# A minibinder for a LamG-like jellyroll fold protein

The target is a LamG-like jellyroll fold domain-containing protein from Bacteroidota.

Target sequence: MKKYIVSVASCLFALCMQSCFQDMDHPAFDYPESTGEVPTTPLKMYLPFDEEDIRDKGEWGFLVADNGNAKFAEDGIAGMAYQGAENAYILAKTPSILENNMPTIGDLTVAFWMRTTKNTSAQGLFSIPNSIKFWGNFDIFLENNNSETQAFFKVHIFNQTAKENDERWVEAKIDDIFGSEWVHLAFVYDGNTSTITVYRNGEGVFTKELPDCGKLKFNNVGASLAVGAFQFSTTPSLTSGAGAQTWAKNFPGQLDQFRLYDKVLTATEIQSIYSGKE

Starting binder sequence: MKKKYRDMTPSEREQFQQLAERFRKDPNSEEALLELLKFLANFLGMSDEDFEILEDYYKENPEEMYGLMQYLVDSDSGVDRAFEFLREIVERN

A model of the two together, with the target as the first chain:
Amino acid sequence: MKKYIVSVASCLFALCMQSCFQDMDHPAFDYPESTGEVPTTPLKMYLPFDEEDIRDKGEWGFLVADNGNAKFAEDGIAGMAYQGAENAYILAKTPSILENNMPTIGDLTVAFWMRTTKNTSAQGLFSIPNSIKFWGNFDIFLENNNSETQAFFKVHIFNQTAKENDERWVEAKIDDIFGSEWVHLAFVYDGNTSTITVYRNGEGVFTKELPDCGKLKFNNVGASLAVGAFQFSTTPSLTSGAGAQTWAKNFPGQLDQFRLYDKVLTATEIQSIYSGKE
Amino acid sequence: MKKKYRDMTPSEREQFQQLAERFRKDPNSEEALLELLKFLANFLGMSDEDFEILEDYYKENPEEMYGLMQYLVDSDSGVDRAFEFLREIVERN
């Protein structure tokens, strides 16, 4: 027997369930379900940028929000891409278990597709913040090189297994970055050799040893990772150590397929990501 | 004309490099930071009163000043931008 009275009661319960649904849908949320497309242990954050509702598909399950100024380009390397602007960035809210420390990071690979032109200011690309320091635990940014094609990347590392306040700097000038074409970049830190390697389009093009740096342990990560900004160029700043700096800007170019691994990806794995437009 | 990193004489460049190296070896040293900051203030043509403004800013914002000095000593290309920030601190106070 079909009950139309139940249908009316269901409408009233739906209104109540909307209120209860909001209350009940604040349960403790574990990491998002893995798609199974990538090995489960090393891919910690993955922003494919294929939908305007930016979602992390990585293992740690970051909750992504833009600052309301994020735009998207239709002609990404795969699907859509993030379109940056001077006043835009992406915050990936850190799961509470990771806010104080990332003791399991150890090694690190940050990989993404980028399409941009020369910069005239320093431009922030990625930060694993340190909520009490001027500089983050791991920062990647573009420094002004006044070149139409060559990028000047800087990487900053503050490793908690090194000397207190022992901050390391990497200066990597990489040819053939700026222009109208998508370029794949991978920044690989190997804690066993204390070495960073930068790959362009699947080929290693820069390497630097950081003697005694060792396996990465990061403290005071705080509420969010930043993409397309410095940790201090967001509003509010992600750190008590600094506010906005007049020399430092958000990234105004395009990013696609942003990946964070707590592993040294091999040259073969990076080549596979590059050739697959991943 | 505002002085730039390239305007350092050979003697100024040598002294800068020695102060930068001391700071790089011990970036928590207040003495190393203030010696470097004083040298830079003199190079930039700042008065004793201007340097007092920088010192007061450091005391209220020590982490920001340490971060700026780290950027300055590890970034040949960014030195002039750090000079601009120091000037802005003085101009605003």

Every structure and outcome here is a computed prediction, with no laboratory measurement behind it.

## Binder helices 4 and 5 against the target's Trp169, Thr246 and Trp247

The first mutant, E88D, shortens the binder's Glu88, a helix 5 residue that rests against the target's Thr246 and hydrogen-bonds to it. With E88D, predicted binding holds steady. Asp88 keeps the hydrogen bond without the packing, while contacts elsewhere are both gained and lost. The longer side chain seems dispensable, and the starting design remains the current lead.

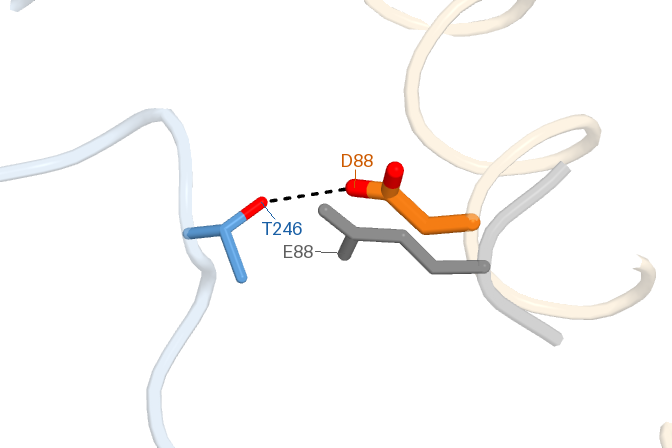
E88D beside the target's Thr246, with the old side chain in gray, the new one in orange and the target residue in blue. Dashes in these pictures mark polar contacts in a single prediction; the text follows the consensus of the predictions, so the two can differ.

D74T/R81H changes the binder's Asp74, which packs and hydrogen-bonds with the target's Trp169, and its Arg81, which meets the target through a salt bridge to Glu143, a hydrogen bond to the Thr120 backbone and contact with Trp247. D74T/R81H likely favors complex formation, according to the model, and becomes the current lead. Thr74 and His81 keep only the tryptophan contacts. Losing polar bonds does not explain a gain, and this mutant cannot separate the two substitutions.

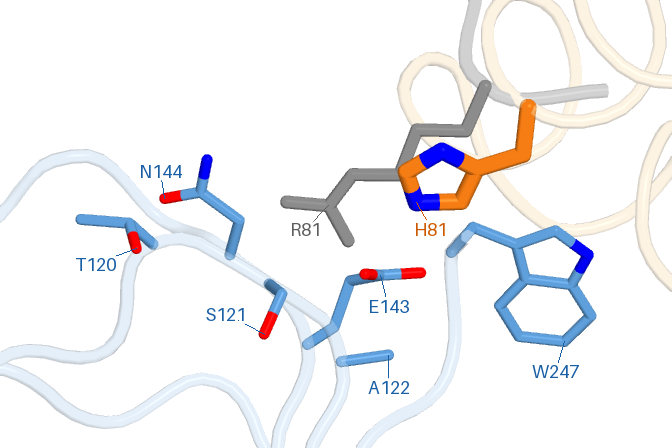
R81H among the target's Thr120, Ala122, Glu143 and Trp247.

H81F replaces the binder's new histidine, which lies against the target's Trp247. Under H81F, the predicted affinity moves downward, so His81 stays. Phe81 still meets Trp247, and the binder's Ser75 even gains contact with the target's Phe152. Perhaps a wholly nonpolar ring is a poor neighbor for the target's Glu143.

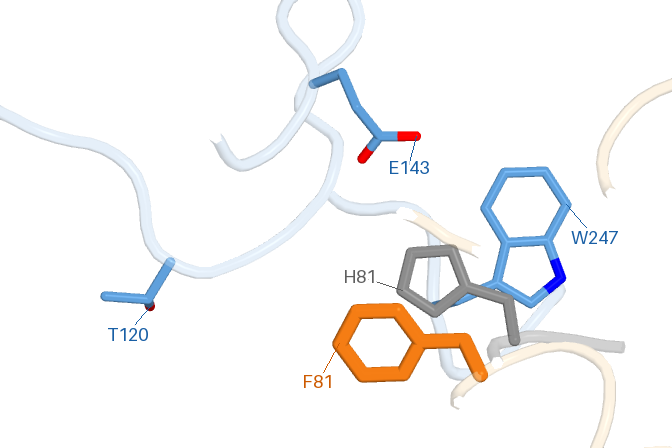
H81F near the target's Thr120, Glu143 and Trp247.

## Helix 4 and the target's Lys133 to Trp135 loop

In E63M/Y71E/S75K/E88K, the binder gives up Glu63, which forms a salt bridge with the target's Lys133 and bonds to its Phe134 backbone. It also gives up Tyr71, which sits among the target's Trp135, Phe141, Trp169 and Trp247 and bonds to Glu143. The binder's Ser75 and Glu88 touch the target's Lys154 and Thr246, respectively. In modelled binding, this mutant is far inferior to the current lead. It cannot be placed reliably on the target. A charge among aromatic rings, a lost salt bridge and lysine facing lysine are all plausible causes.

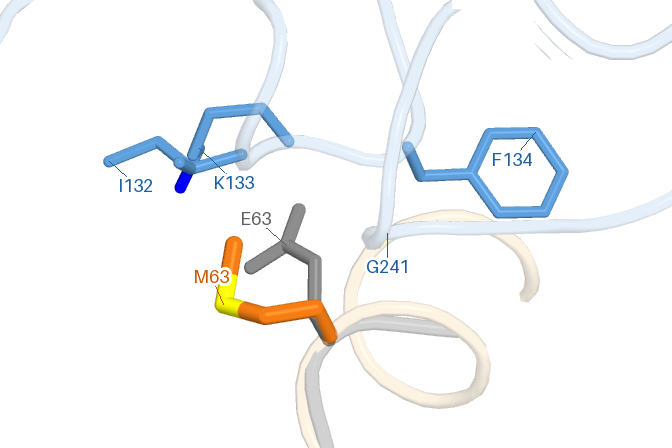
E63M, laid onto the earlier design's pose, near the target's Lys133, Phe134 and Gly241.

E63Q/E64G/G67M/S75K alters the binder's Glu63 and Ser75 again, along with Glu64 and Gly67. Glu64 leans on the target's Phe134 and hydrogen-bonds to its Gly241 and Gln245, while the Gly67 backbone bonds to the target's Trp135. Carrying these substitutions, the binder is expected to attach far less firmly. No dependable arrangement of the complex emerges. Methionine may crowd the close backbone approach that glycine allows, although any of the four could contribute.

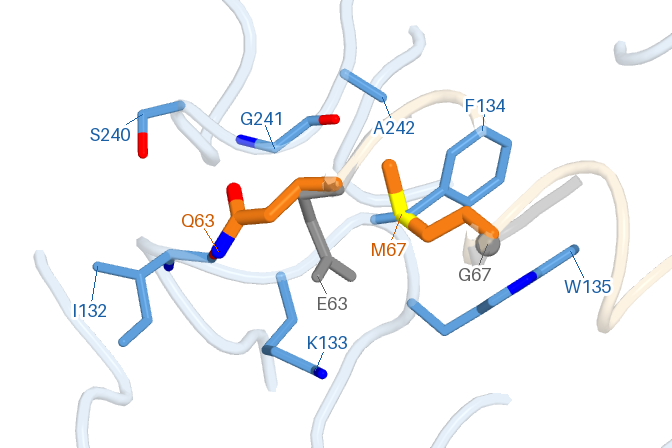
E63Q and G67M, laid onto the earlier design's pose, by the target's Lys133, Phe134, Trp135 and Gly241.

Y71F/E88D removes the hydroxyl linking the binder's Tyr71 to the target's Glu143 and shortens its Glu88 beside the target's Thr246. With this pair, computed binding weakens. Phe71 keeps the aromatic contacts but loses the hydrogen bond, and Asp88 only grazes Thr246. Since E88D alone is neutral in the starting design, the missing hydroxyl is the likelier cause.

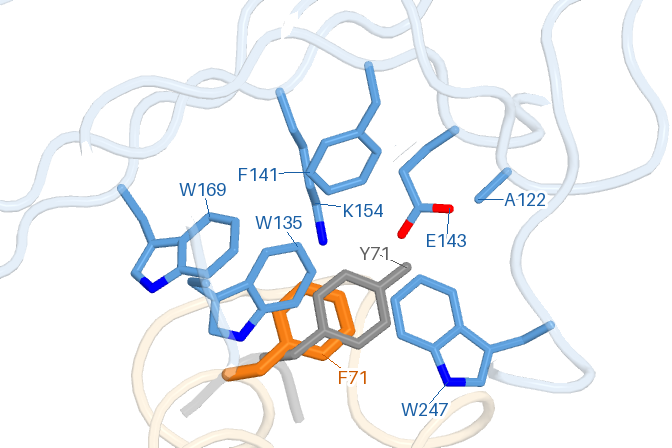
Y71F among the target's Trp135, Phe141, Glu143, Trp169 and Trp247.

E64D/Q70N/H81R/E88R changes the binder's Glu64, His81 and Glu88, which rest on the target's Phe134, Trp247 and Thr246, respectively, and its Gln70, which skims the target's Trp135, Glu167 and Trp169. The combination is predicted to strongly disfavor complex formation. The binder shifts: Arg81 pairs with the target's Glu143, but Asp64 hardly reaches the target, Arg88 finds no stable partner, and the binder's Glu63 and Ser75 lose hydrogen bonds. One restored salt bridge apparently cannot offset such widespread loosening.

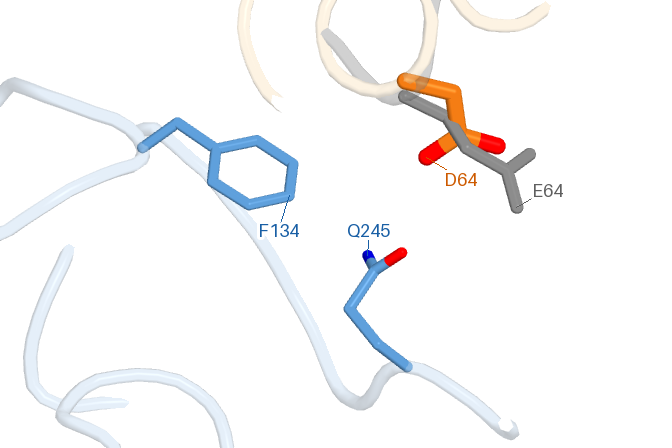
E64D near the target's Phe134 and Gln245, with the old binder laid onto the new pose.

E64D/S75A trims the binder's Glu64, bonded to the target's Gly241 and Gln245, and its Ser75, bonded to the target's Lys154. Under E64D/S75A, the modelled affinity does not move appreciably, and neither substitution is kept. Those hydrogen bonds vanish, though Asp64 still lies against the target's Phe134. The binder's Asp76 may compensate by pairing with Lys154 and touching the target's Phe152, despite nearing the like charge of the target's Glu143.

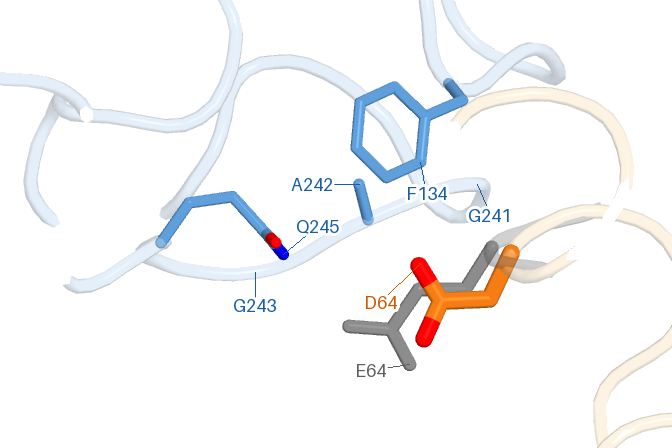
E64D beside the target's Phe134, Gly241 and Gln245.

E64N puts a shorter, neutral amide in place of that same binder glutamate. In predicted binding, E64N makes the binder inferior to the current lead. Asn64 retains only the contact with the target's Phe134, just as Asp64 does in the preceding mutant. Negative charge may therefore matter here, although the accompanying S75A clouds that comparison.

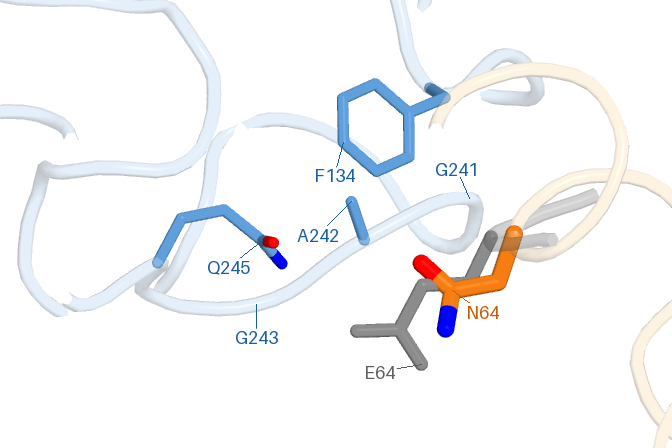
E64N beside the target's Phe134, Gly241 and Gln245.

## Helices 4 and 5 from the target's Glu143 to its Thr246

G78A adds a methyl group to the binder's Gly78, which only brushes the target's Glu143. Carrying G78A, the binder is predicted to attach far more firmly, and this mutant becomes the current lead. Ala78 makes only glancing contact with the target's Glu143 and Lys154, while the binder's Ser75 now rests on the target's Phe152. These changes seem small for so large a gain. Alanine favors helices much more than glycine does, so it may steady the start of helix 5 and the adjoining loop.

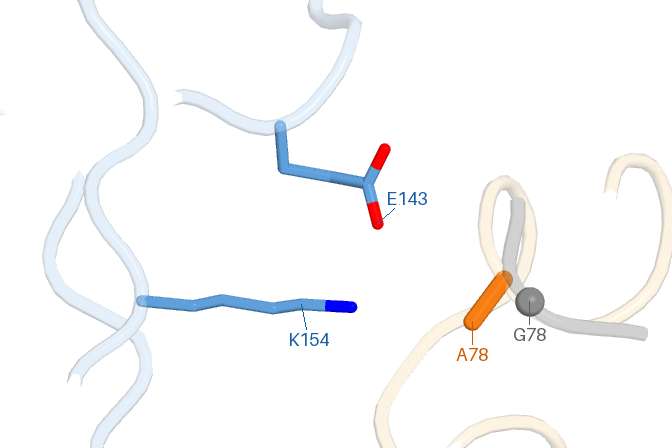
G78A near the target's Glu143 and Lys154.

L68V/Q70Y/F85Y/E88D replaces the binder's Leu68, Gln70 and Phe85, which lie against the target's Trp247, Glu167 and Gln245, respectively, and its Glu88, now scarcely reaching the target's Thr246. With these substitutions, predicted binding weakens. Val68 meets the target's Phe134 instead of Trp247, Tyr70 makes only marginal contact, and Tyr85 stays on Gln245. The binder's Thr74 also loses a hydrogen bond that it makes to the target's Lys154 in the current lead. Poorer seating of helix 4 could be responsible, but no single substitution can be blamed.

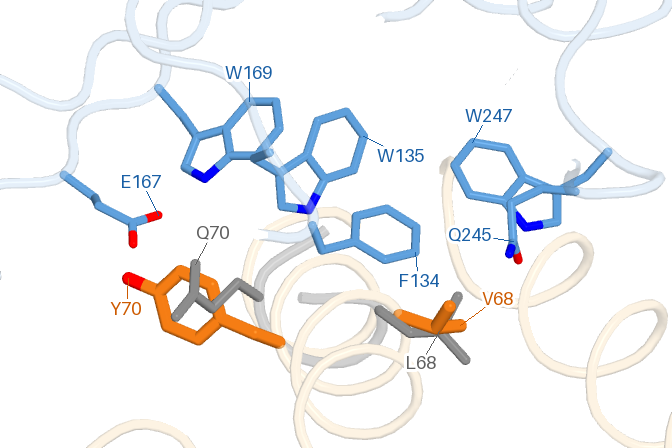
Q70Y and L68V among the target's Phe134, Glu167, Trp169 and Trp247.

E88I makes the binder's Glu88 hydrophobic where it skims the target's Thr246. In the model, E88I likely leaves complex formation unaffected, and it is not carried forward. Ile88 does settle against Thr246, which suggests that extra packing at this spot is worth little.

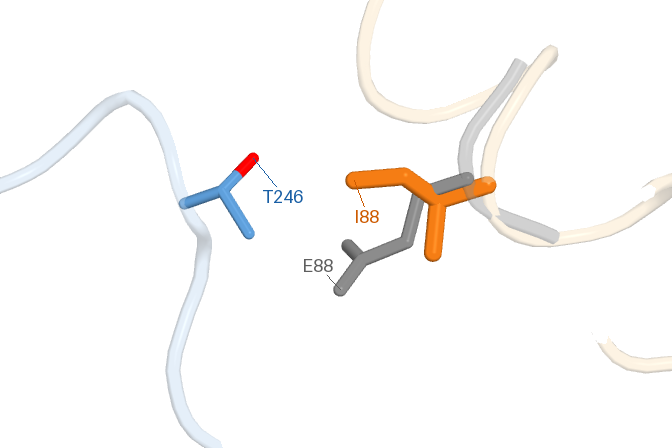
E88I beside the target's Thr246.

G67W/S75E/E84N/E88L changes the binder's Gly67, bonded to the target's Trp135, and its Ser75, which engages the target's Phe152 and Lys154. The binder's Glu84 and Glu88 only graze the target around Thr246. Under these substitutions, the computed affinity moves sharply downward. The model finds no trustworthy placement for the binder. Tryptophan probably cannot fit where glycine sits, though the other substitutions may add to the loss.

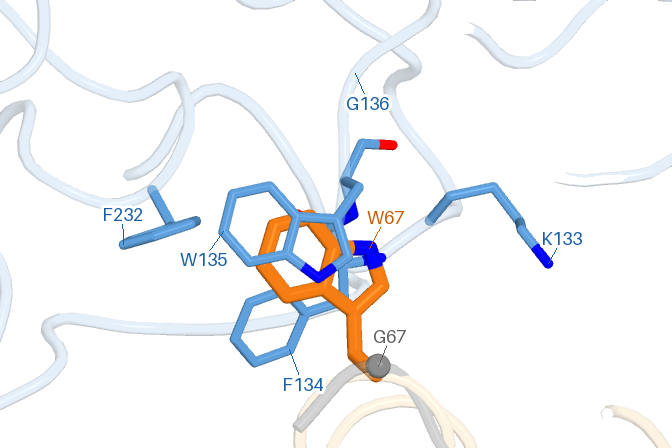
G67W, laid onto the earlier design's pose, by the target's Lys133, Phe134, Trp135 and Phe232.

G67A/Q70L/Y71L/S77N revisits the binder's Gly67, Gln70 and Tyr71, which face the target's Trp135, Glu167 and aromatic cluster, respectively. It also changes the binder's Ser77, which lies against the target's Glu143. In terms of predicted binding, this mutant is far inferior to the current lead. Again the bound arrangement is too uncertain to read. Leucine lacks both the ring and the hydroxyl of tyrosine, and even alanine may crowd position 67, but neither effect is isolated.

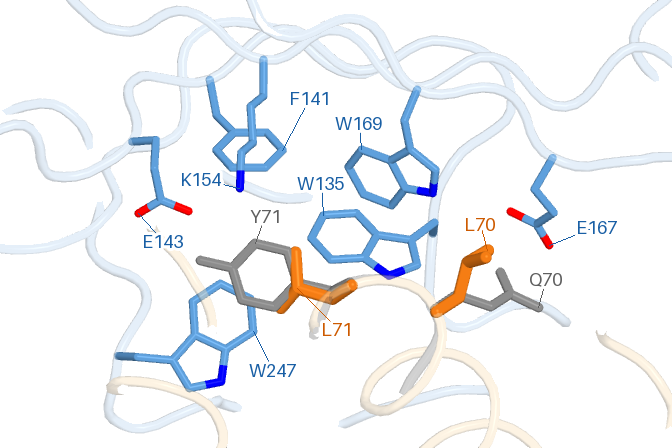
Y71L and Q70L, laid onto the earlier design's pose, among the target's Trp135, Phe141, Glu167, Trp169 and Trp247.

## Helix 5 and the target's Glu143 to Asn145 loop

S77N/E88D changes the binder's Ser77, against the target's Glu143, and its Glu88, loosely beside the target's Thr246. Carrying this pair, the binder is expected to attach less firmly. Yet Asn77 adds contact with the target's Phe152 and a hydrogen bond to its Asn144 backbone, while Asp88 remains marginal. The contacts do not explain the loss.

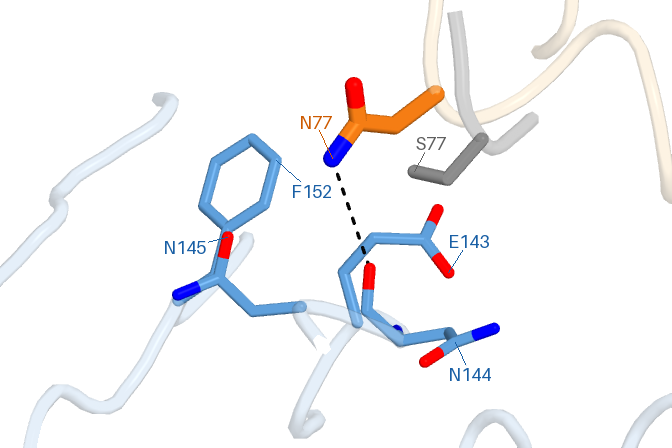
S77N near the target's Glu143, Asn144, Asn145 and Phe152.

H81R restores the binder's original arginine in place of His81, which in the current lead hydrogen-bonds to the target's Glu143 and rests on its Trp247. With H81R, modelled binding weakens. Arg81 keeps Trp247 and regains the salt bridge to Glu143 and the bond to the target's Thr120 backbone. However, the binder's Ser77 and Phe85 lose their packing against the target's Glu143 and Gln245. The compact histidine may let its neighbors sit closer.

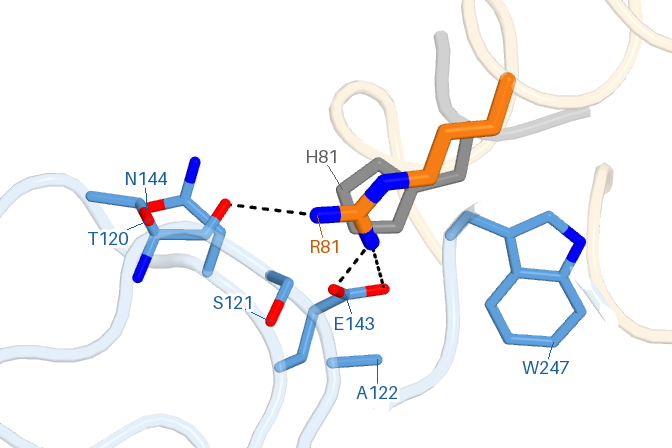
H81R among the target's Thr120, Ala122, Glu143 and Trp247.

Q17D/S77E/F85A/E88D alters the binder's Gln17, a helix 1 residue with no lasting target contact, along with its Ser77 and Phe85, which rest on the target's Glu143 and Gln245, and its loosely engaged Glu88. The set is predicted to favor complex formation and becomes the current lead. Glu77 lies along the target's Glu143, Asn144 and Phe152, and the binder's His81 gains a hydrogen bond to Asn144. Ala85 hardly reaches the target, and Asp17 and Asp88 have no stable partner on it. Broader packing at position 77 may outweigh the nearby like charge, but the gain belongs to the substitutions as a group.

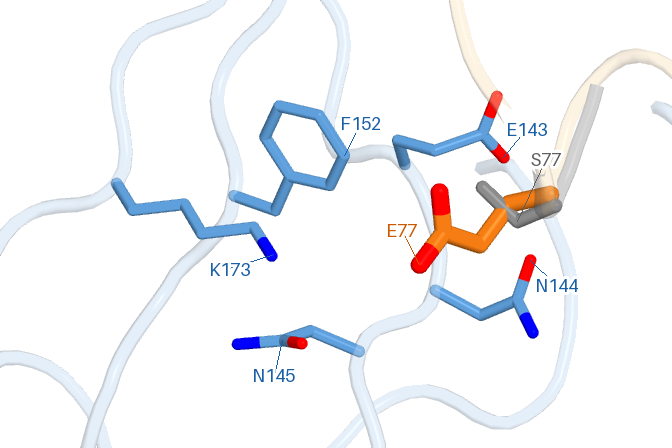
S77E near the target's Glu143, Asn144, Phe152 and Lys173.

## The whole interface

The best design overall carries Q17D/D74T/S77E/G78A/R81H/F85A/E88D. It is predicted to bind far better than the starting design, and its interface is modelled with confidence.

Final binder sequence: MKKKYRDMTPSEREQFDQLAERFRKDPNSEEALLELLKFLANFLGMSDEDFEILEDYYKENPEEMYGLMQYLVTSDEAVDHAFEALRDIVERN

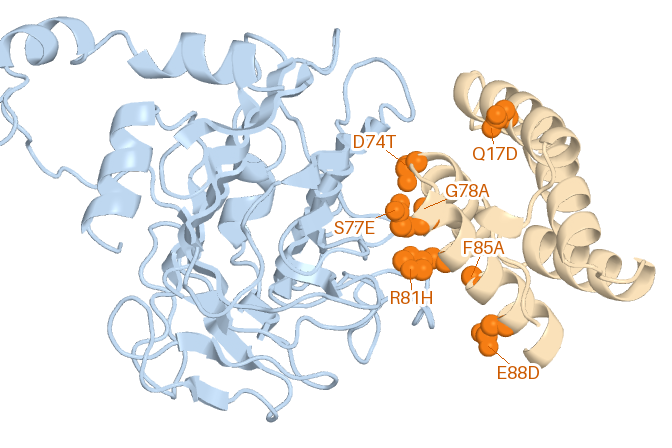
The final complex, with the target in pale blue, the binder in pale orange and side chains that differ from the start as orange spheres.

The predictions favor a binder anchored by helix 4. Tyr71 offers a ring to the target's Trp135, Phe141, Trp169 and Trp247, and a hydroxyl to its Glu143. The binder's Gly67 brings the backbone close to Trp135, while its acidic Glu63 and Glu64 meet the target's Lys133 and Phe134. Small polar residues at binder positions 74 and 75 reach the target's Lys154, although alanine at 75 is tolerated alongside E64D.

On helix 5, the predictions favor alanine over glycine at 78, and histidine over arginine or phenylalanine at 81. Glutamate at 77 and alanine at 85 are supported only as part of a group, and position 88 accepts glutamate, aspartate or isoleucine.

The predictions argue against asparagine at binder position 64, and against combinations that enlarge Gly67, replace Tyr71 or Glu63, put a charge at 75 or put asparagine at 77. An added salt bridge or hydrogen bond does not by itself ensure better predicted binding to this target.